# Reading a nanobody interface on a HepT-like protein

The surface this nanobody covers is formed by the two ends of its target, a HepT-like domain-containing protein from Eubacteriales. A helix near the N-terminus, a helix near the C-terminus and their short tails present a hydrophobic patch with a polar rim.

Target sequence: MITPVEYLALKSRVQEELNNIKRLEASLRRLKLFPAIKADSINGLPLDDEISCRVIGSYLHDYYCCLERVFFHIARSFGESIPKGEQWHKELLLEMTLDIPGVRRAVLSKKTMAQVDELRGFRHVFRNAYGFNLSPKKEQLVLAGLAEISRGIKRHLDAFFRDMDQLILKDR

Starting nanobody (VHH): EVQLVESGGGLVQPGRSLTLSCAASGFTFSKYGYGWYRQAPGKQRELVAAIEDTSTAYADSVKGRFTISRDNAKNSIYLQMNSLRPEDTALYYCAAWNFALKLWYWGQGTQVTVSS

This is the structural model for those sequences.
Amino acid sequence: MITPVEYLALKSRVQEELNNIKRLEASLRRLKLFPAIKADSINGLPLDDEISCRVIGSYLHDYYCCLERVFFHIARSFGESIPKGEQWHKELLLEMTLDIPGVRRAVLSKKTMAQVDELRGFRHVFRNAYGFNLSPKKEQLVLAGLAEISRGIKRHLDAFFRDMDQLILKDR
Amino acid sequence: EVQLVESGGGLVQPGRSLTLSCAASGFTFSKYGYGWYRQAPGKQRELVAAIEDTSTAYADSVKGRFTISRDNAKNSIYLQMNSLRPEDTALYYCAAWNFALKLWYWGQGTQVTVSS
């Protein structure tokens, strides 16, 4: 069972990552790439230019890493959710969609989890490919989906913590 | 009989400080966790600070301004509230819990009003 001290610490760690996400979104907004792709270039370079792809890829990579840290903090704080196997990144996302009786409610819908999983797949490619081999078409598709991920994550986390606040208080 | 008695509430101006105290009796003080909750008019009760043994945690709305502490010799818990804001206005409750025994205790509350 999560204690009040552990719960406050979790909320603080999650908020820290949400602030990092806000910072990434602000940067993408300045580039006119968020919430919708309205620019055709970054500093004069077309979006399919190698340098533009590296910039976009770096933001998508960081965005996913922030989300993964949120889910990892939730899983660790509840202790009983568990980590398993070589595919733990994907398993962590799946676990966020499950109610765990006596422990916590689901954090994400299956729809939002699937969208985050596409971002995870891109991050894997980004880490394992040379930058000059990044696909501009695939990258722009992932980028175009980021606004929906952002709305879903914020809505679901707000609901999750609102419910948990009541559970922590209701048992008194 | 178990008791939690808060004191130190009052009316203060924005930017000033206040220290809340909670005297605990009727149980083994060291076996419990403690926290300060607050409830503003029309709002849900919220946990703002907690201490369990030596570990502390704070709600983001008060982090850096409030400090919870305990004095085992005096069976007392404190909340140092600095840089107070009008939105800190609330009835503040001391709470004690022991999860192994499934026990929770509440004080009656002390009013803090931050206003010009």

The structures and binding effects below are a prediction model's presumably reasonable guesses, and none has been measured. Numbering is sequential along each chain and follows no antibody scheme. Residues mentioned between 37 and 106 are the binder's, and all others are the target's.

At the start, binder L47, A50, W97, F99 and W104 gather around target P4. E52 in CDR2 hydrogen bonds to target T3, while framework D60 and K63 bond to target S12. At the target's other end, L169 meets binder Y37, Q166 bonds to Q44, and R172 lies against W104 and W106. Each mutant is compared with the parent, meaning the best design so far.

## 1. E52K/A59R

By the model, E52K/A59R is less likely to bind than the parent. E52 hydrogen bonds to target T3 and rests against T3 and V5, whereas A59 only grazes L8. Lysine cannot accept a hydrogen bond as glutamate can, which may matter, but the mutant has no reliable pose and the two substitutions cannot be separated.

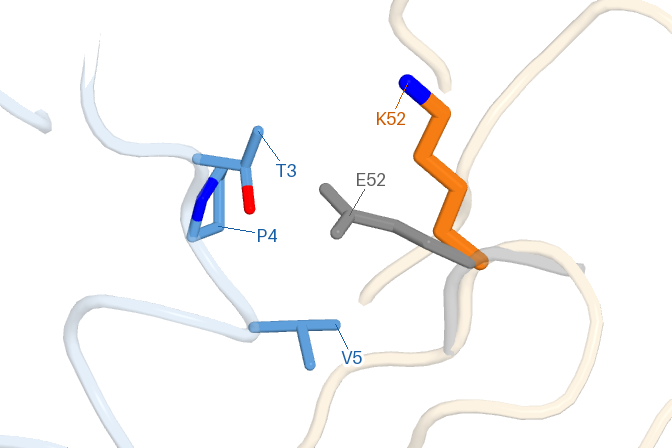
E52K laid onto the parent's pose, with the old side chain gray, the new one orange and target T3, P4 and V5 blue. Throughout, dashed lines are the polar contacts of just the one model drawn; the text goes by what most predictions agree on, which may be fewer bonds.

## 2. A50S/S55T/F99Y

A50S/S55T/F99Y lowers the predicted chance of binding. In the parent, A50 sits against target P4 and V5, F99 covers T3 and P4, and S55 is peripheral. Adding hydroxyls to two nonpolar contact residues could bury polar groups without partners, though the model cannot place this mutant well enough to check.

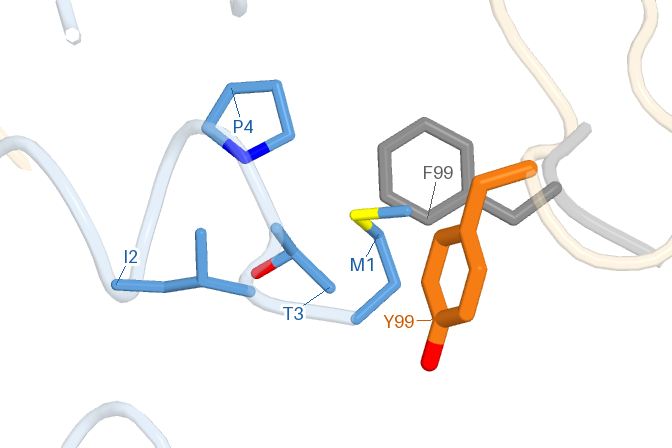
F99Y overlaid on the parent's pose, beside target M1, I2, T3 and P4.

## 3. T56F

With T56F, the model finds the nanobody more likely to bind, and this becomes the parent. Both threonine and phenylalanine at this CDR2 position only brush target V5. The gain belongs to this one substitution, but the contacts do not explain it.

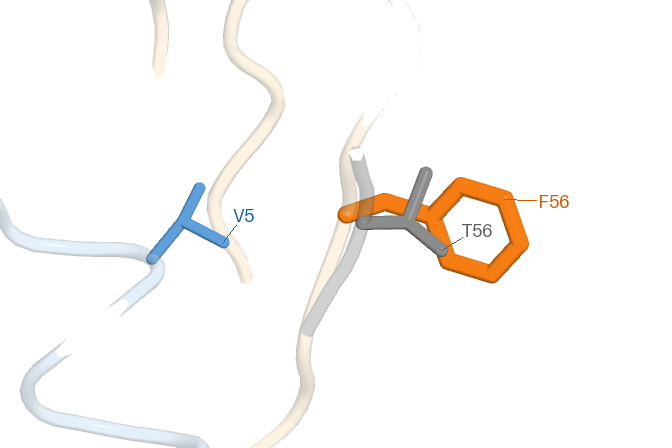
T56F next to target V5.

## 4. Y58F/W104S

Y58F/W104S is more likely to bind by the model, and both substitutions carry forward. Position 58 stays marginal, skimming target L8 and now S12. In CDR3, the tryptophan that lay against target P4 and R172 gives way to a serine that hydrogen bonds to the backbone of L169 and R172.

The neighbors adjust too. Binder Y37 bonds to the backbone of target D165, the R45 backbone bonds to Q166, and W97 reaches L169. The Q44 bond to Q166 and the R45 packing on L169 are lost. Removing a bulky ring plausibly lets the C-terminal helix seat differently, although W104S is never tested alone.

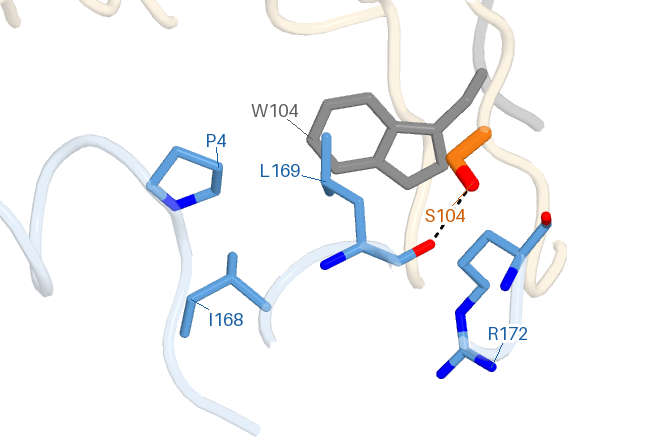
W104S with target P4, I168, L169 and R172.

## 5. F58K/F99M

The model rates F58K/F99M less likely to bind. The parent's F99 spans both ends of the target, touching M1, T3, P4, L169 and R172, while methionine keeps only M1 and T3. K58 makes little contact, and Y37 loses its bond to target D165. The broken bridge at 99 is a reasonable suspect, but the lysine may contribute.

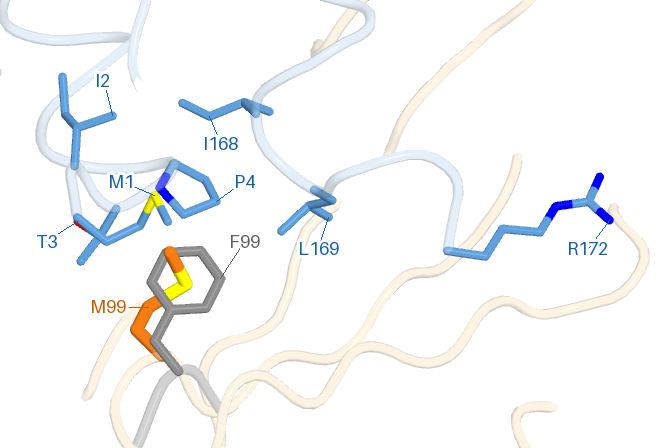
F99M among target M1, I2, T3, P4, I168, L169 and R172.

## 6. E52W/A57M/K102E

Predicted binding becomes far less likely with E52W/A57M/K102E. Tryptophan removes the carboxylate that bonds to target T3, methionine adds bulk where A57 meets V5 and L8, and K102E reverses a charge that hardly reaches R172. Crowding around target V5 is one possible cause, but no dependable pose emerges.

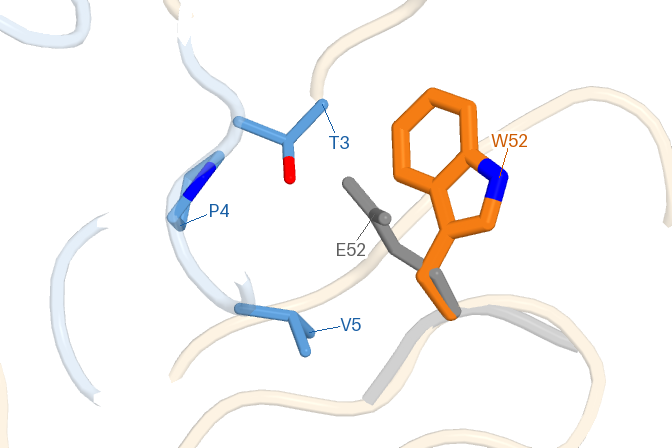
E52W placed on the parent's pose, near target T3, P4 and V5.

## 7. A57G/A100S/L103A

A57G/A100S/L103A comes out more likely to bind in the model and becomes the parent. G57 gives up most of alanine's contact with target V5 and L8, and position 100 has no steady contact before or after. Where L103 only grazed target R172, A103 forms a backbone-to-backbone hydrogen bond with it. A smaller side chain may let the main chains approach, though no substitution can be credited individually.

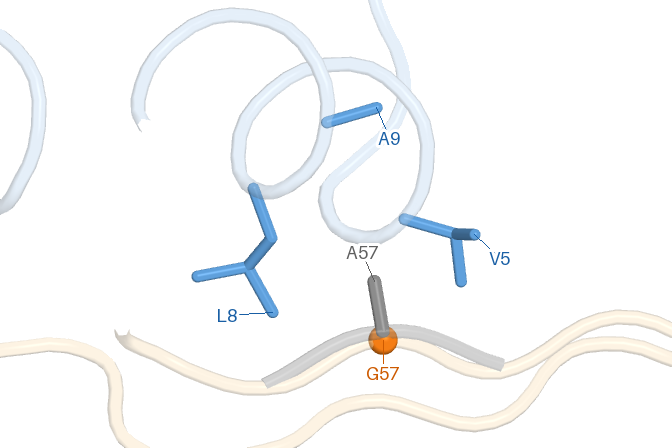
A57G beside target V5, L8 and A9.

## 8. A50K/I51V/S104N

A50K/I51V/S104N is far less likely to bind, according to the model. A long, charged lysine probably fits poorly where alanine nestles against target P4 and V5. Asparagine might also disturb the S104 bond to the L169 backbone, while I51 has little target contact to lose. The mutant's placement is too uncertain to confirm either idea.

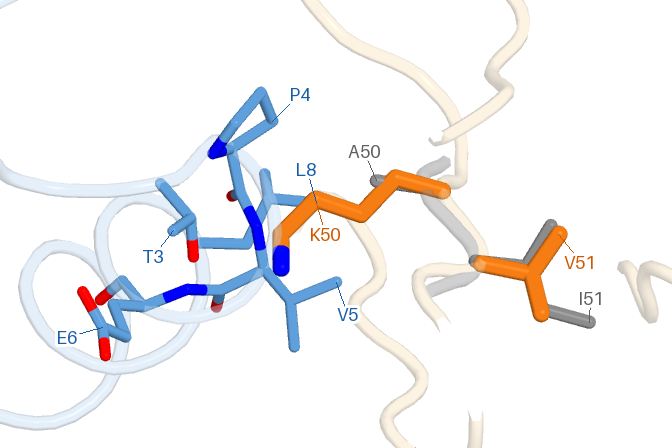
A50K/I51V laid onto the parent's pose, with target T3, P4, V5, E6 and L8.

## 9. F99W

F99W alone makes modelled binding less likely. Tryptophan keeps target L169, touches M1 and bonds to the I2 backbone, but gives up phenylalanine's packing on T3, P4 and R172. The bonds from binder A103 to R172 and S104 to L169 also disappear. The larger ring seems to unsettle CDR3, at a cost its new hydrogen bond does not repay.

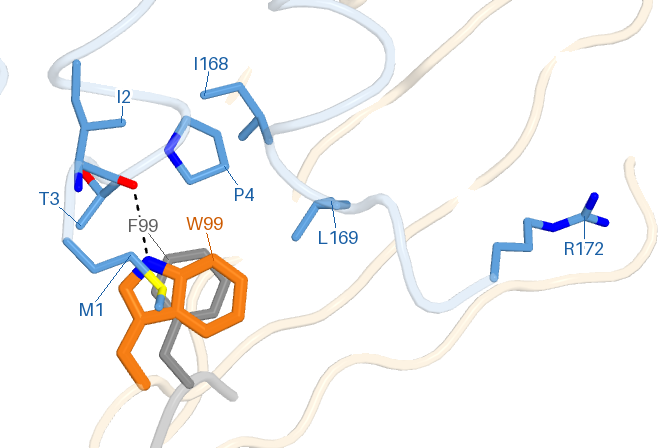
F99W with target M1, I2, T3, P4, I168, L169 and R172.

## 10. S55Y/F56I

S55Y/F56I leaves the predicted chance of binding about the same, so the parent stays. Both positions merely skim target V5 before and after, and F99 loses its contact with T3. This edge of CDR2 appears to have room for quite different side chains.

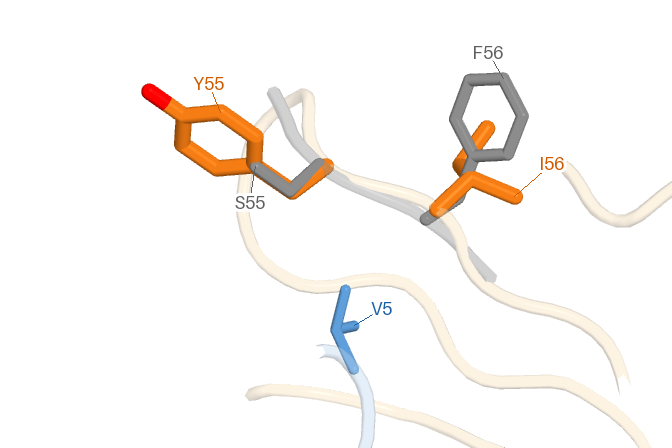
S55Y/F56I next to target V5.

## 11. E52V/F56V

The model judges E52V/F56V far less likely to bind, and gives it no trustworthy pose. Valine cannot reproduce the E52 hydrogen bond to target T3. Since F56 is marginal against V5, and the similar isoleucine was tolerated there in mutant 10, position 52 is the likelier cause.

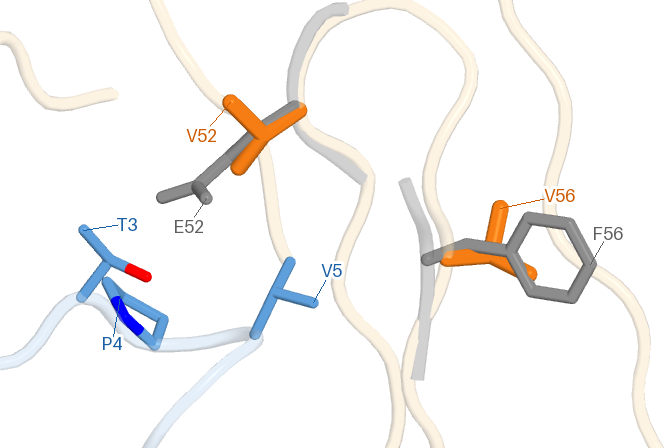
E52V/F56V overlaid on the parent's pose, near target T3, P4 and V5.

## 12. A50Y/F58Y

For A50Y/F58Y, binding is predicted to be far less likely. F58Y restores the starting residue at a site lightly touching target L8 and S12, while A50Y puts a large ring where a methyl group meets P4 and V5. The pose is unresolved, but every mutant that enlarges A50 fares worse, which suggests a tight space.

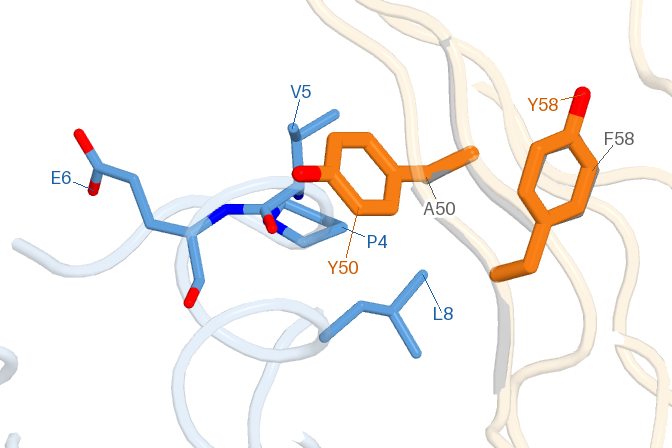
A50Y/F58Y set on the parent's pose, with target P4, V5, E6 and L8.

## 13. A95V/W97V

A95V/W97V sharply reduces the modelled likelihood of binding. A95 scarcely reaches target L169, but W97 lies against both P4 and L169, linking the two helices. Valine is probably too short to do that, although the model offers no firm arrangement for this pair.

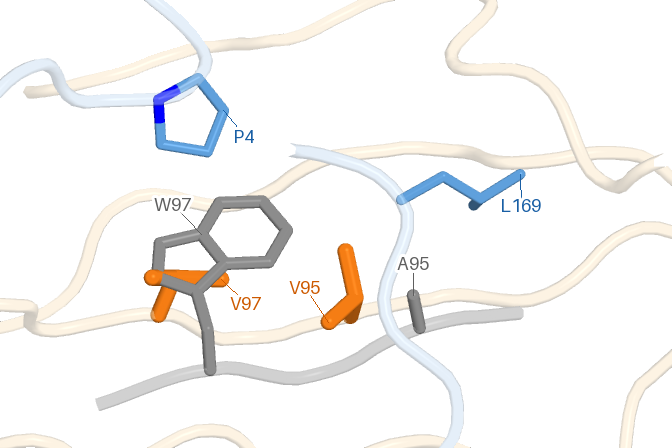
A95V/W97V with target P4 and L169.

## 14. E52N/F99Q

E52N/F99Q is also far less likely to bind by the model. Asparagine is shorter than the glutamate that bonds to target T3, and glutamine replaces the ring covering T3, P4, L169 and R172 with a flexible polar chain. Either loss could matter, and the mutant cannot be positioned with confidence.

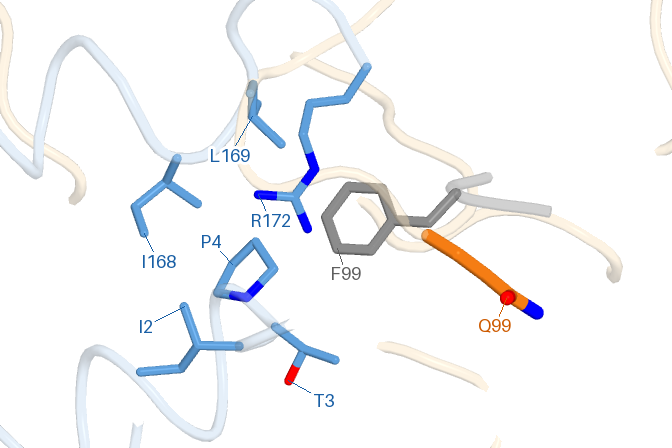
F99Q laid onto the parent's pose, among target I2, T3, P4, I168, L169 and R172.

## 15. F56T/F58Y/S104R

With F56T/F58Y/S104R, the model considers binding far less likely. Positions 56 and 58 revert to their starting residues and remain peripheral. R104 bonds to the backbone of target I168 instead of L169 and leans on D171.

The neighboring changes from mutant 4 reverse: Y37 and R45 lose their bonds to target D165 and Q166, W97 leaves L169, and the original Q44 and R45 contacts return. Both tryptophan and arginine at 104 accompany that older arrangement, which points to bulk, though the reversions may share the blame.

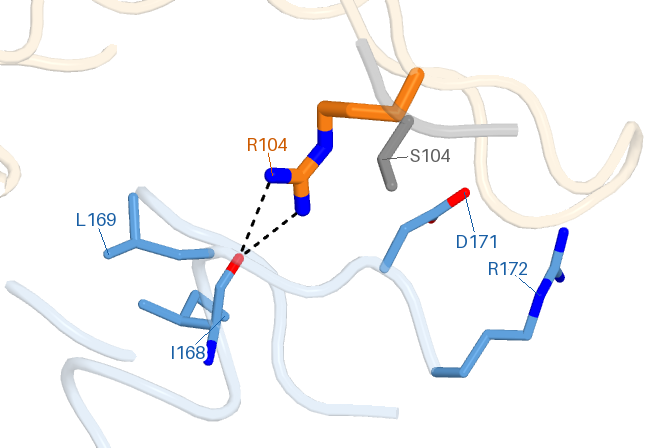
S104R beside target I168, L169, D171 and R172.

## 16. K102W

K102W makes the nanobody far less likely to bind in the prediction. Lysine hardly touched target R172, whereas tryptophan contacts M1, I2, T3, P4, Y7 and I168 and bonds to the I2 backbone. However, the pose shifts. R45 regains target L169, but the Y37 and R45 hydrogen bonds and the W97 contact with L169 are lost. A residue can evidently gain contacts while the whole interface suffers.

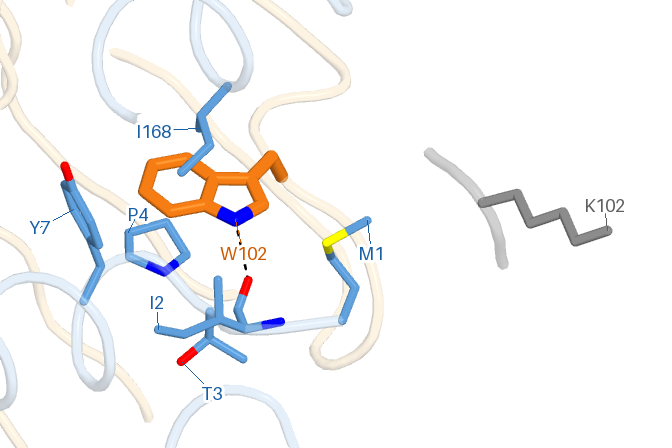
K102W, with the parent laid onto the new pose, near target M1, I2, T3, P4, Y7 and I168.

## 17. F56T/F58Y/F99G

The predicted chance of binding falls steeply for F56T/F58Y/F99G. T56 and Y58 stay marginal, and glycine trades all of F99's packing for a faint touch on target M1. In a shifted pose, binder Y37 meets I168, R45 meets L169 and L101 forms a backbone bond with I2, but the same contacts vanish as in mutant 16. The missing ring probably matters, though its effect is mixed with the reversions.

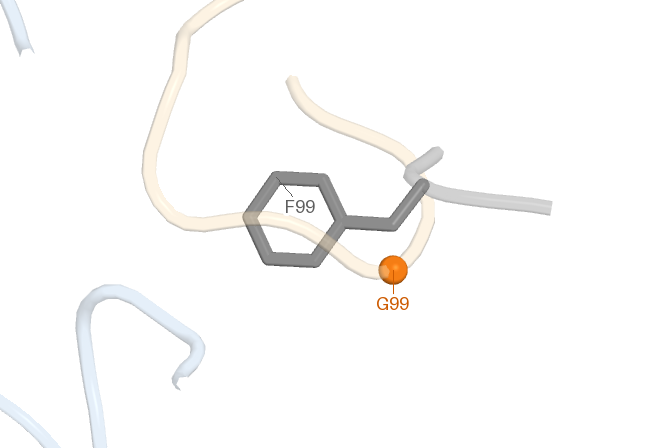
F99G, with the parent laid onto the new pose and no target residue close enough to draw.

## 18. F99D

By the model, F99D is less likely to bind. Aspartate only grazes target M1 and T3, abandoning P4, L169 and R172, and the A103 and S104 hydrogen bonds go too. A short, charged group seems a poor match for this largely nonpolar spot. Since tryptophan also loses here, shape appears to count along with hydrophobicity.

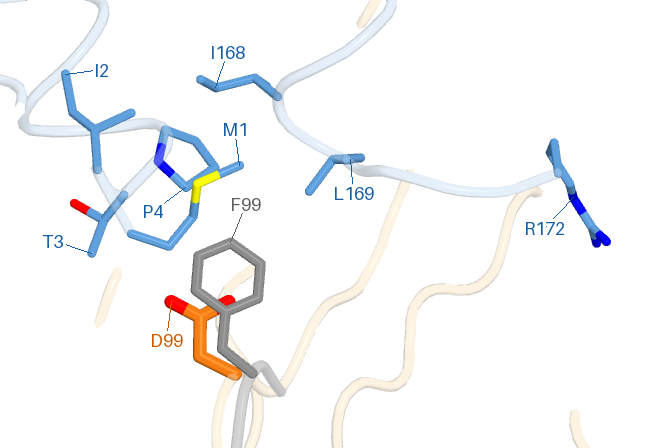
F99D among target M1, I2, T3, P4, I168, L169 and R172.

## The final design and what the target wants

The best design is mutant 7, which carries T56F/A57G/Y58F/A100S/L103A/W104S relative to the start. The model finds it far more likely to bind than the starting nanobody and is confident in its interface.

Final sequence: EVQLVESGGGLVQPGRSLTLSCAASGFTFSKYGYGWYRQAPGKQRELVAAIEDTSFGFADSVKGRFTISRDNAKNSIYLQMNSLRPEDTALYYCAAWNFSLKASYWGQGTQVTVSS

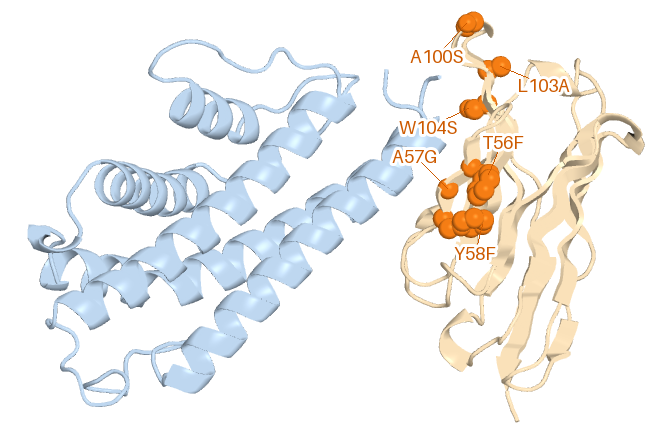
The final complex, with the target pale blue, the binder pale orange and side chains that differ from the start as orange spheres.

The predictions favor a binder that holds both ends of the target together, with aromatic W97 and F99 spanning target P4 and L169. Evidence is clearest at 99, where phenylalanine beats tryptophan and aspartate in single substitutions. Against target T3, P4 and V5, they favor a small A50 and a hydrogen-bonding E52, although these preferences, like that for W97, come from combined substitutions.

At the target's C-terminus, small residues at 103 and 104 accompany hydrogen bonds to the backbone of R172 and L169. The framework, never varied here, completes the interface: Y37, R45 and W106 engage the C-terminal helix, L47 covers target P4, Y7 and L8, and D60 and K63 bond to S12. Peripheral positions 55 and 56 allow some variety, with phenylalanine preferred to threonine at 56.

The predictions argue against bulk at 50 or 104, losing glutamate at 52, replacing the rings at 97 and 99, and adding a large side chain such as W102 that wins its own contacts while displacing the rest of the binder.